# Editing a nanobody against ZapA

Target, cell division protein ZapA from Bacteroidota (possibly a single domain): MPEVSLKITIAGRTYPITVQTNERETVLQAASVLSEEIIRFEKEYDVRDKQDLLAMAALKIATLLVELKDKHNNTEPTLFNQLEDLHHLINRELPI

Starting nanobody: QVQLVESGGGLVQAGGSLRLSCAASGSISNMGTVGWYRQAPGKQREVVATSFLLDSTNYADSVKGRFTISRDNDKNTVDLQMNNLKPEDTADYYCRAATFRLRRKPDHYWGQGTQVTVSS

A model of the two together, with the target as the first chain:
């Protein structure tokens, strides 16, 4: 997979990051999401400490990630359970 | 609802000191930011000093080393010690508290203000 070097600015620091070409847009979008949250906390609370800003932004994003993972896992088992229920219904009505 | 009441303003000579106090009618322990802001005649309101969460503080460059903010969650007070005052510190001073909310906008509470006048 080809690689590219990106310059990503977060909380006023620029990082050179090597990514695969197919990851470029996702990483840029993720950096934008993080920077928007940092700006939101800075503006809402008049906070200047970059460690506090990064910690709060990261906590919010991680909370959303955990919620997304919980929704995904619950959807997958529910479909499987529905198939198992149908299987049991068929065997009860037509014993083989 | 939290009400904020400022006190301690007045007239002081340059080089003098004042201590502003902000009393809250309720708990400030769940406030993300408490702080002091000021507005001079004909100017926009600006941040003077803020206390964020536990012990993170932010000061305007023009007041660093001269002003000290202190937060007492047990007494529900936010104080601003102002030393080595200058005529450019003349303004209305306002206390602010903002709730901390990870995912939603904070609620904001403002005091009515207290006047500080620094004479040359």
């Amino acid at each position: 997979m080809p690689e590219v070097s990106l310059k990503i600015t977060i909380a006023g620091r620029t990082y050179p990051i090597t990514v695969q070409t197919n990851e470029r847009e996702t990483v840029l979008q993720a950096a934008s999401v993080l920077s928007e949250e940092i700006i939101r906390f800075e503006k809402e609370y008049d906070v200047r400490d970059k460690q506090d800003l990064l910690a709060m932004a990261a906590l919010k994003i991680a909370t959303l990630l955990v919620e997304l993972k919980d929704k995904h896992n619950n959807t997958e088992p529910t479909l499987f359970n529905q198939l198992e229920d149908l299987h049991h219904l068929i065997n009860r009505e037509l014993p083989i | 609802q939290v009400q904020l009441v400022e006190s301690g303003g007045g007239l002081v000579q340059a080089g003098g000191s004042l201590r502003l106090s902000c009393a809250a009618s309720g708990s400030i322990s769940n406030m993300g930011t408490v702080g002091w802001y000021r507005q001079a005649p004909g100017k926009q309101r600006e941040v003077v000093a803020t206390s964020f969460l536990l012990d993170s503080t932010n000061y305007a460059d023009s007041v660093k080393g001269r002003f000290t903010i202190s937060r007492d969650n047990d007494k529900n007070t936010v104080d601003l010690q102002m030393n080595n005052l200058k005529p450019e510190d003349t303004a209305d001073y306002y206390c602010r508290a903002a709730t901390f909310r990870l995912r939603r906008k904070p609620d904001h509470y403002w005091g009515q203000g207290t006047q500080v006048t620094v004479s040359s």

The site on ZapA comprises helical residues F41, E44 and Y45, a loop from D46 to D49, and a helical surface from D52 to E67. Numbering is sequential along each chain, without an antibody scheme. All structures and effects on binding are computed, and none has been tested experimentally.

## Trial 1: F52I, K105H

This pair is predicted to bind far worse than the start. In CDR2, F52 lies against target Y45, V47, D52 and M56, while CDR3's K105 only grazes target E44. Losing the ring is the likelier cause, but the variant cannot be placed reliably.

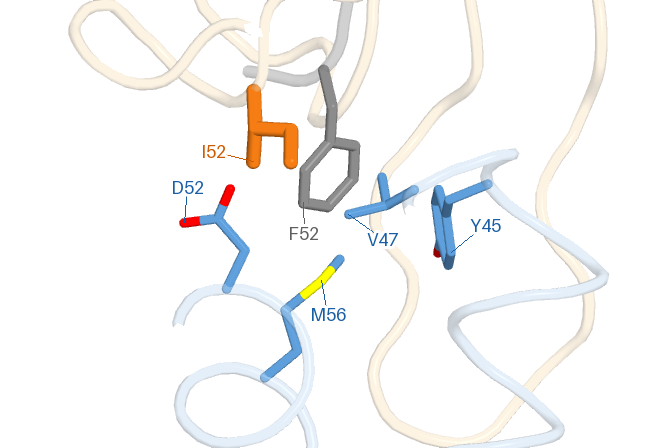
F52I beside target Y45, V47, D52 and M56, with the old side chain gray, the new orange and target residues blue. Only one of the repeated predictions is pictured each time, with dashes for its possible hydrogen bonds; the text goes by what most predictions agree on, which may be fewer bonds.

## Trial 2: T33F, F100M, R101W

Predicted affinity decreases sharply. CDR1's T33 and the backbone of CDR3's R101 hydrogen-bond to target Y45, while F100 covers target F41, Y45 and M56. Crowding around Y45 is plausible, though no dependable pose shows it.

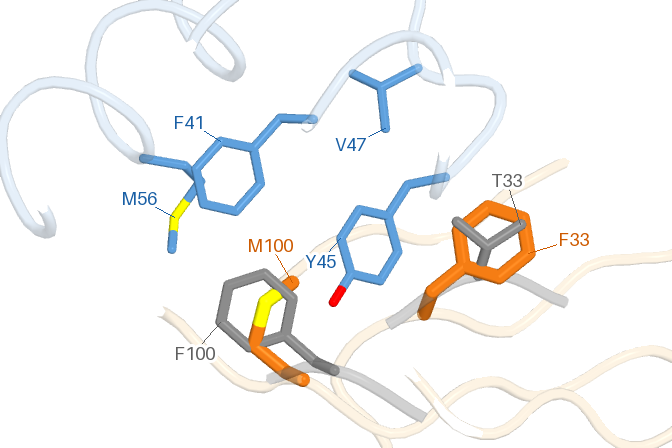
F100M and T33F near target F41, Y45, V47 and M56.

## Trial 3: T50V, L54G

The modelled interaction gets stronger, and both CDR2 edits carry forward. Valine replaces T50's hydrogen bond to the target D46 backbone with packing against that residue. Position 54 makes no steady contact before or after, so the contacts leave the gain unexplained.

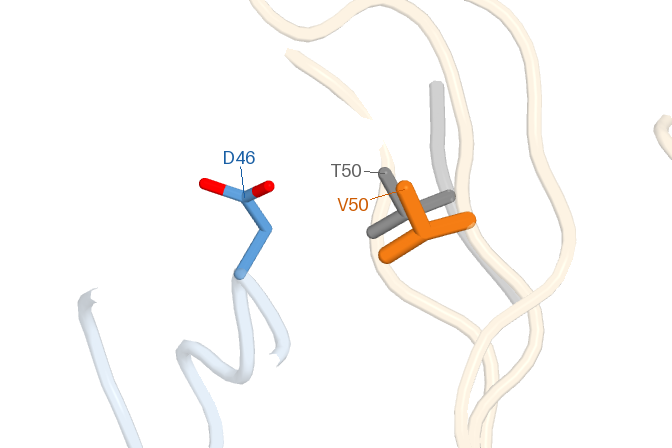
T50V beside target D46.

## Trial 4: F52I, L53P, F100Y

These edits are predicted to destabilize the complex severely, leaving no reliable pose. All three original side chains touch target M56. Reshaping them and adding a hydroxyl may spoil this hydrophobic cluster, and proline may distort CDR2.

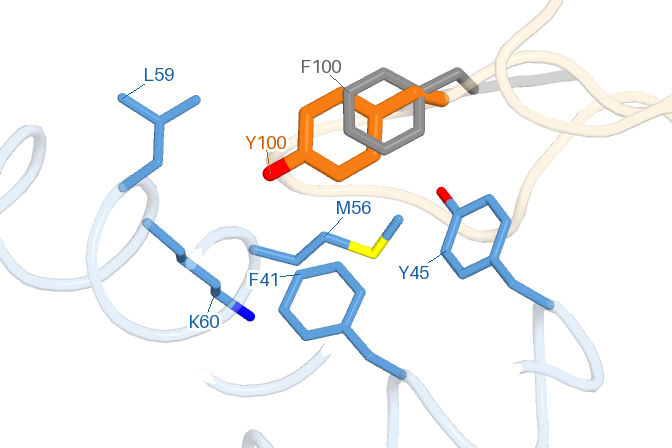
F100Y near target F41, Y45 and M56.

## Trial 5: L102S, P106Y

The variant is predicted to bind much worse than the best design so far. In CDR3, L102 rests on target L59 and K60, and P106 on target E44 and Y45. Serine offers less nonpolar surface and tyrosine needs more room, but their placement is uncertain.

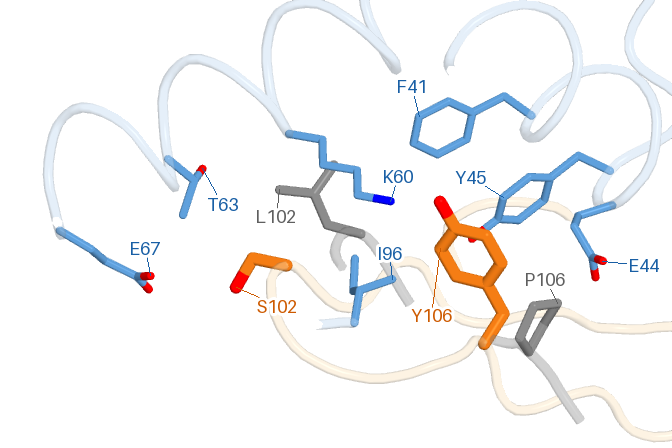
P106Y and L102S near target E44, Y45, K60 and T63.

## Trial 6: V50I, R101S, L102T

The modelled interaction gets far weaker, with no trustworthy pose. Serine could in principle keep R101's backbone bond to target Y45. Extra bulk against target D46, or a polar threonine beside target L59, seems more suspect.

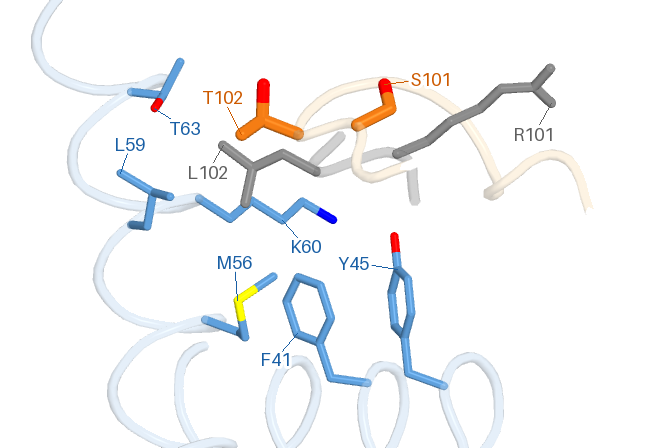
L102T and R101S near target Y45, L59 and K60.

## Trial 7: T33R, F52E, L102S

Predicted affinity decreases steeply, and the pose is unresolved. Charges replace neutral side chains that sit against target Y45, and E52 could repel target D52. The leucine facing target L59 also goes.

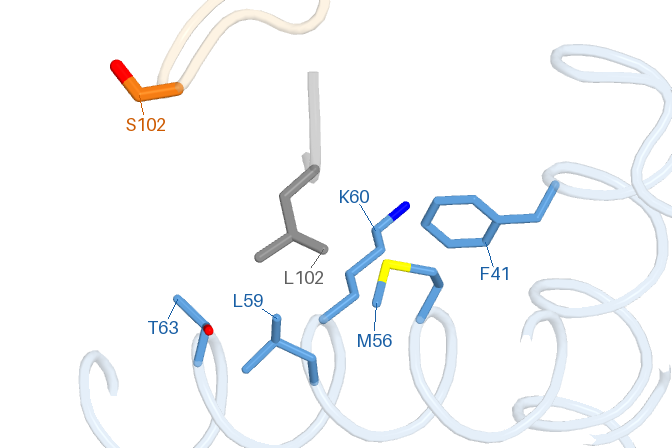
L102S, overlaid on the earlier pose, near target L59, K60 and T63.

## Trial 8: V50T, H108Q

Predicted affinity is essentially unchanged, and neither edit is kept. T50 regains its hydrogen bond to the target D46 backbone, while CDR3's position 108 loses its bond to target E44. Binder N58 trades packing against target R48 for a bond to its backbone. These changes may offset one another.

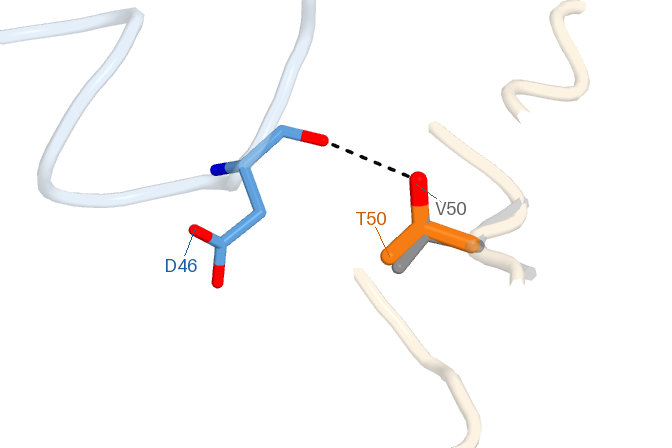
V50T beside target D46.

## Trial 9: G32I, R96Q, A98V

This combination is predicted to bind far worse and cannot be positioned reliably. Neutral glutamine cannot reproduce the salt bridge from CDR3's R96 to target D46. The other edits add bulk near target Y45, so the cause is not isolated.

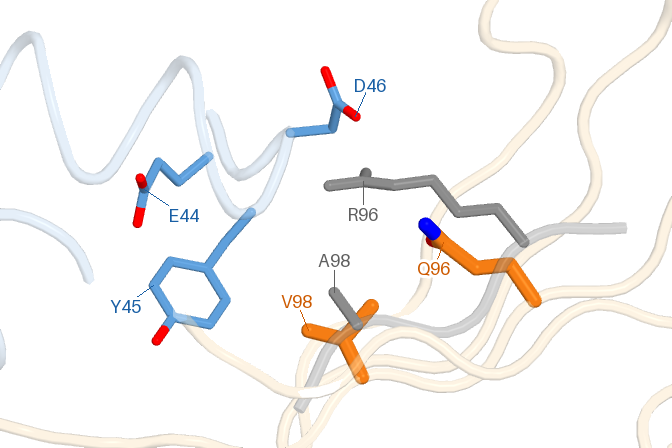
R96Q and A98V near target E44, Y45 and D46.

## Trial 10: T33S, F100L

The modelled interaction gets weaker. S33 preserves threonine's hydrogen bond and packing with target Y45. L100 still meets target Y45 and M56 but no longer reaches F41, suggesting that the aromatic ring fills this space better.

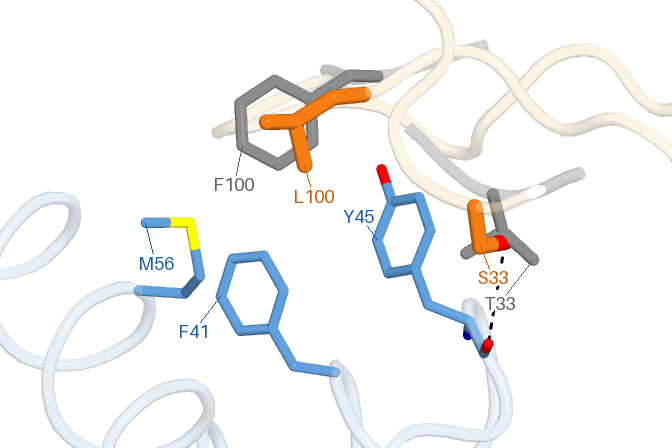
F100L and T33S near target F41, Y45 and M56.

## Trial 11: F52W, A98E

The pair is predicted to destabilize the complex greatly. Both original residues nestle against target Y45. Tryptophan may be too large, and glutamate may be repelled by target E44 and D46, although the new contacts are unknown.

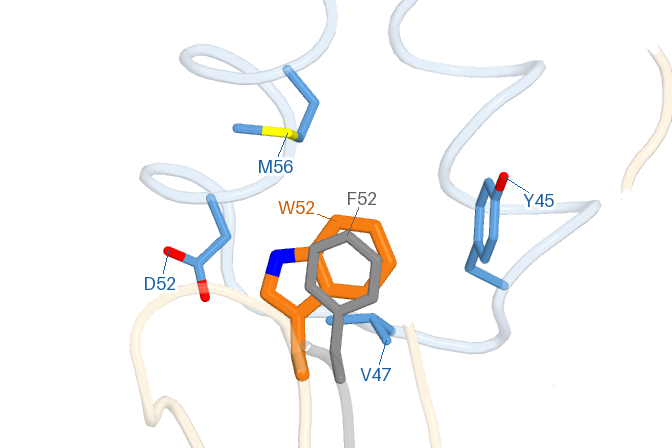
F52W near target Y45, V47, D52 and M56.

## Trial 12: T33L, Y59Q, L102M

Predicted affinity decreases. M102 extends to target T63, and the backbones of Q59 and M102 bond to target R48 and K60, respectively. However, L33 cannot hydrogen-bond to the target Y45 backbone, and binder V50 and N58 lose their packing against the target loop. These losses apparently outweigh the gains.

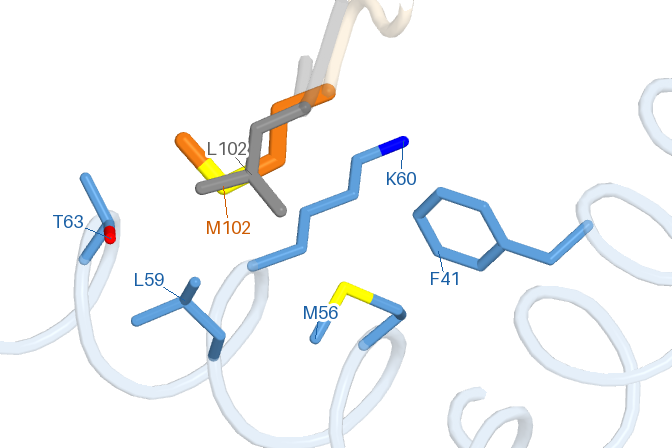
L102M near target L59, K60 and T63.

## Trial 13: V50I, R96G, L102R

The modelled interaction gets much weaker, without a credible pose. Glycine removes the salt bridge to target D46, where I50 also adds bulk. R102 would bring positive charge toward target L59 and K60, probably a poor match.

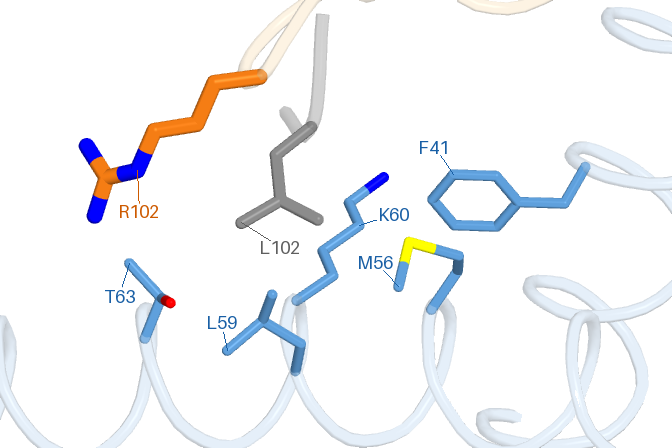
L102R, overlaid on the earlier pose, near target L59, K60 and T63.

## Trial 14: F52R, N58H, F100L

This variant is predicted to bind far worse, and its placement is unclear. Both rings that meet target Y45 and M56 disappear, one replaced by a charge likely costly to bury. The effect of H58, near target R48, cannot be separated.

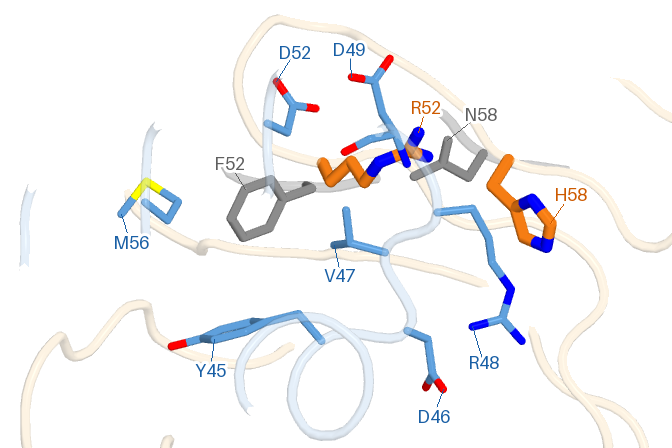
F52R and N58H near target Y45, R48, D52 and M56.

## Trial 15: F52L, R96Y, R101L

Predicted affinity decreases drastically, and no convincing pose emerges. Leucine lacks F52's flat face for target Y45 and V47, and tyrosine lacks R96's charge for target D46. Either loss could matter, as could R101L.

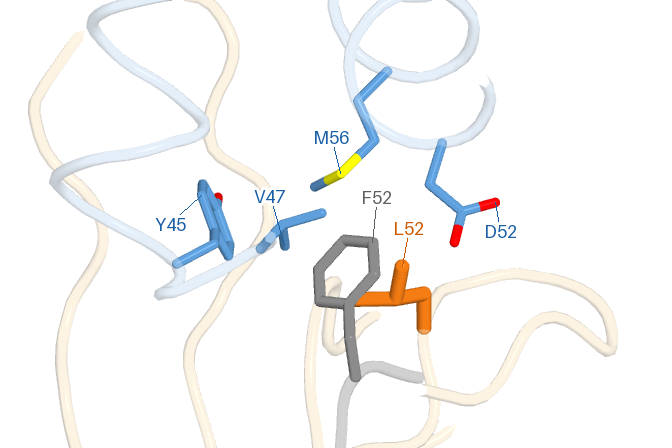
F52L near target Y45, V47, D52 and M56.

## Trial 16: T33S, A98V, R104S

These edits are predicted to stabilize the complex, and all carry forward. S33 keeps its bond to the target Y45 backbone, and V98 may fit against that tyrosine more snugly than alanine. Position 104, previously without steady contact, just brushes target R40. The gain comes despite binder R96 losing its bond to the target E44 backbone, and no single edit can be credited.

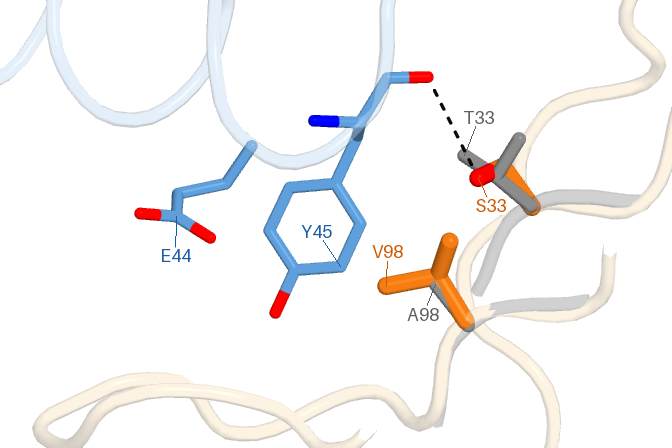
T33S and A98V near target E44 and Y45.

## Trial 17: R103L, K105S, H108Y

Predicted affinity increases, making this the best design so far. Position 103 exchanges a salt bridge to target E67 for nonpolar contact with target T63 and L64. Y108 lies against target E44 and bonds to its backbone, where histidine offered only a hydrogen bond, and S105 makes little contact. The added packing may explain the gain, although binder F100 loses contact with target F41.

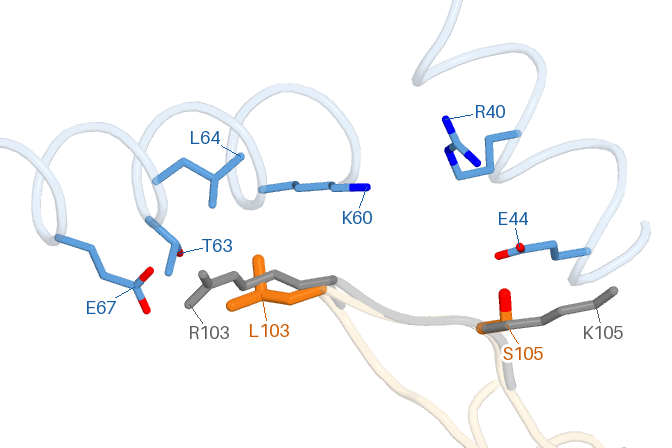
R103L and K105S near target E44, T63, L64 and E67.

## Trial 18: S56W, T99K, L102Q

The modelled interaction gets far weaker, and the pose becomes uncertain. Tryptophan removes the CDR2 hydroxyl that bonds to target D52, and Q102 brings polarity to the patch at target L59, K60 and T63. K99 might disturb the backbone bond to target Y45.

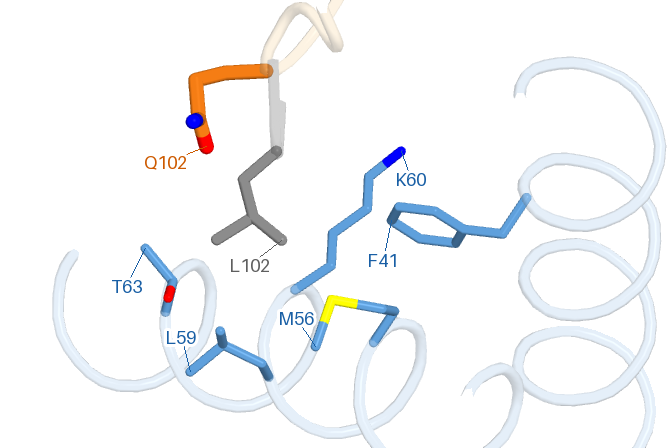
L102Q, overlaid on the earlier pose, near target L59, K60 and T63.

## Trial 19: S33Y, N58H

The pair is predicted to bind much worse. Y33 touches target Y45 and D46, H58 leans on target R48, and binder F100 regains target F41. Yet binder positions 33 and 99 both lose their hydrogen bonds to Y45, suggesting that the bulky ring disrupts a close polar fit.

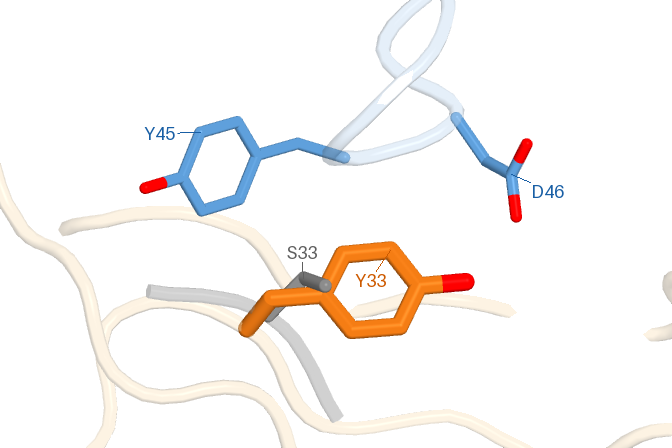
S33Y beside target Y45 and D46.

## The final design

The overall best comes from trial 17 and carries T33S, T50V, L54G, A98V, R103L, R104S, K105S and H108Y. It is predicted to bind far better than the start, with moderate confidence in the modelled interface.

Final nanobody: QVQLVESGGGLVQAGGSLRLSCAASGSISNMGSVGWYRQAPGKQREVVAVSFLGDSTNYADSVKGRFTISRDNDKNTVDLQMNNLKPEDTADYYCRAVTFRLLSSPDYYWGQGTQVTVSS

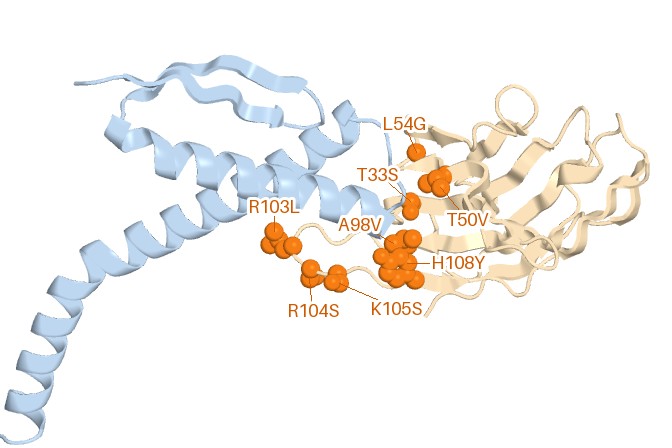
The final complex, with ZapA pale blue, the nanobody pale orange and side chains that differ from the start as orange spheres.

## What ZapA wants from a binder

The predictions favor a close fit around target Y45: a small hydroxyl residue at binder position 33, compact V98 and P106, and backbone hydrogen bonds from positions 99 and 101. Phenylalanines at binder positions 52 and 100 span target Y45 and M56.

Target D46 pairs with binder R96 and framework Y37, target D52 with binder S56, and target E44 with binder Y108. Leucines at 102 and 103 suit the nonpolar surface of the target helix from L59 to L64.

Because the edits come in groups, individual preferences remain inferences. The predictions argue against bulk at binder position 33, replacing F52 or F100, removing R96's charge, and polar or charged side chains at 102.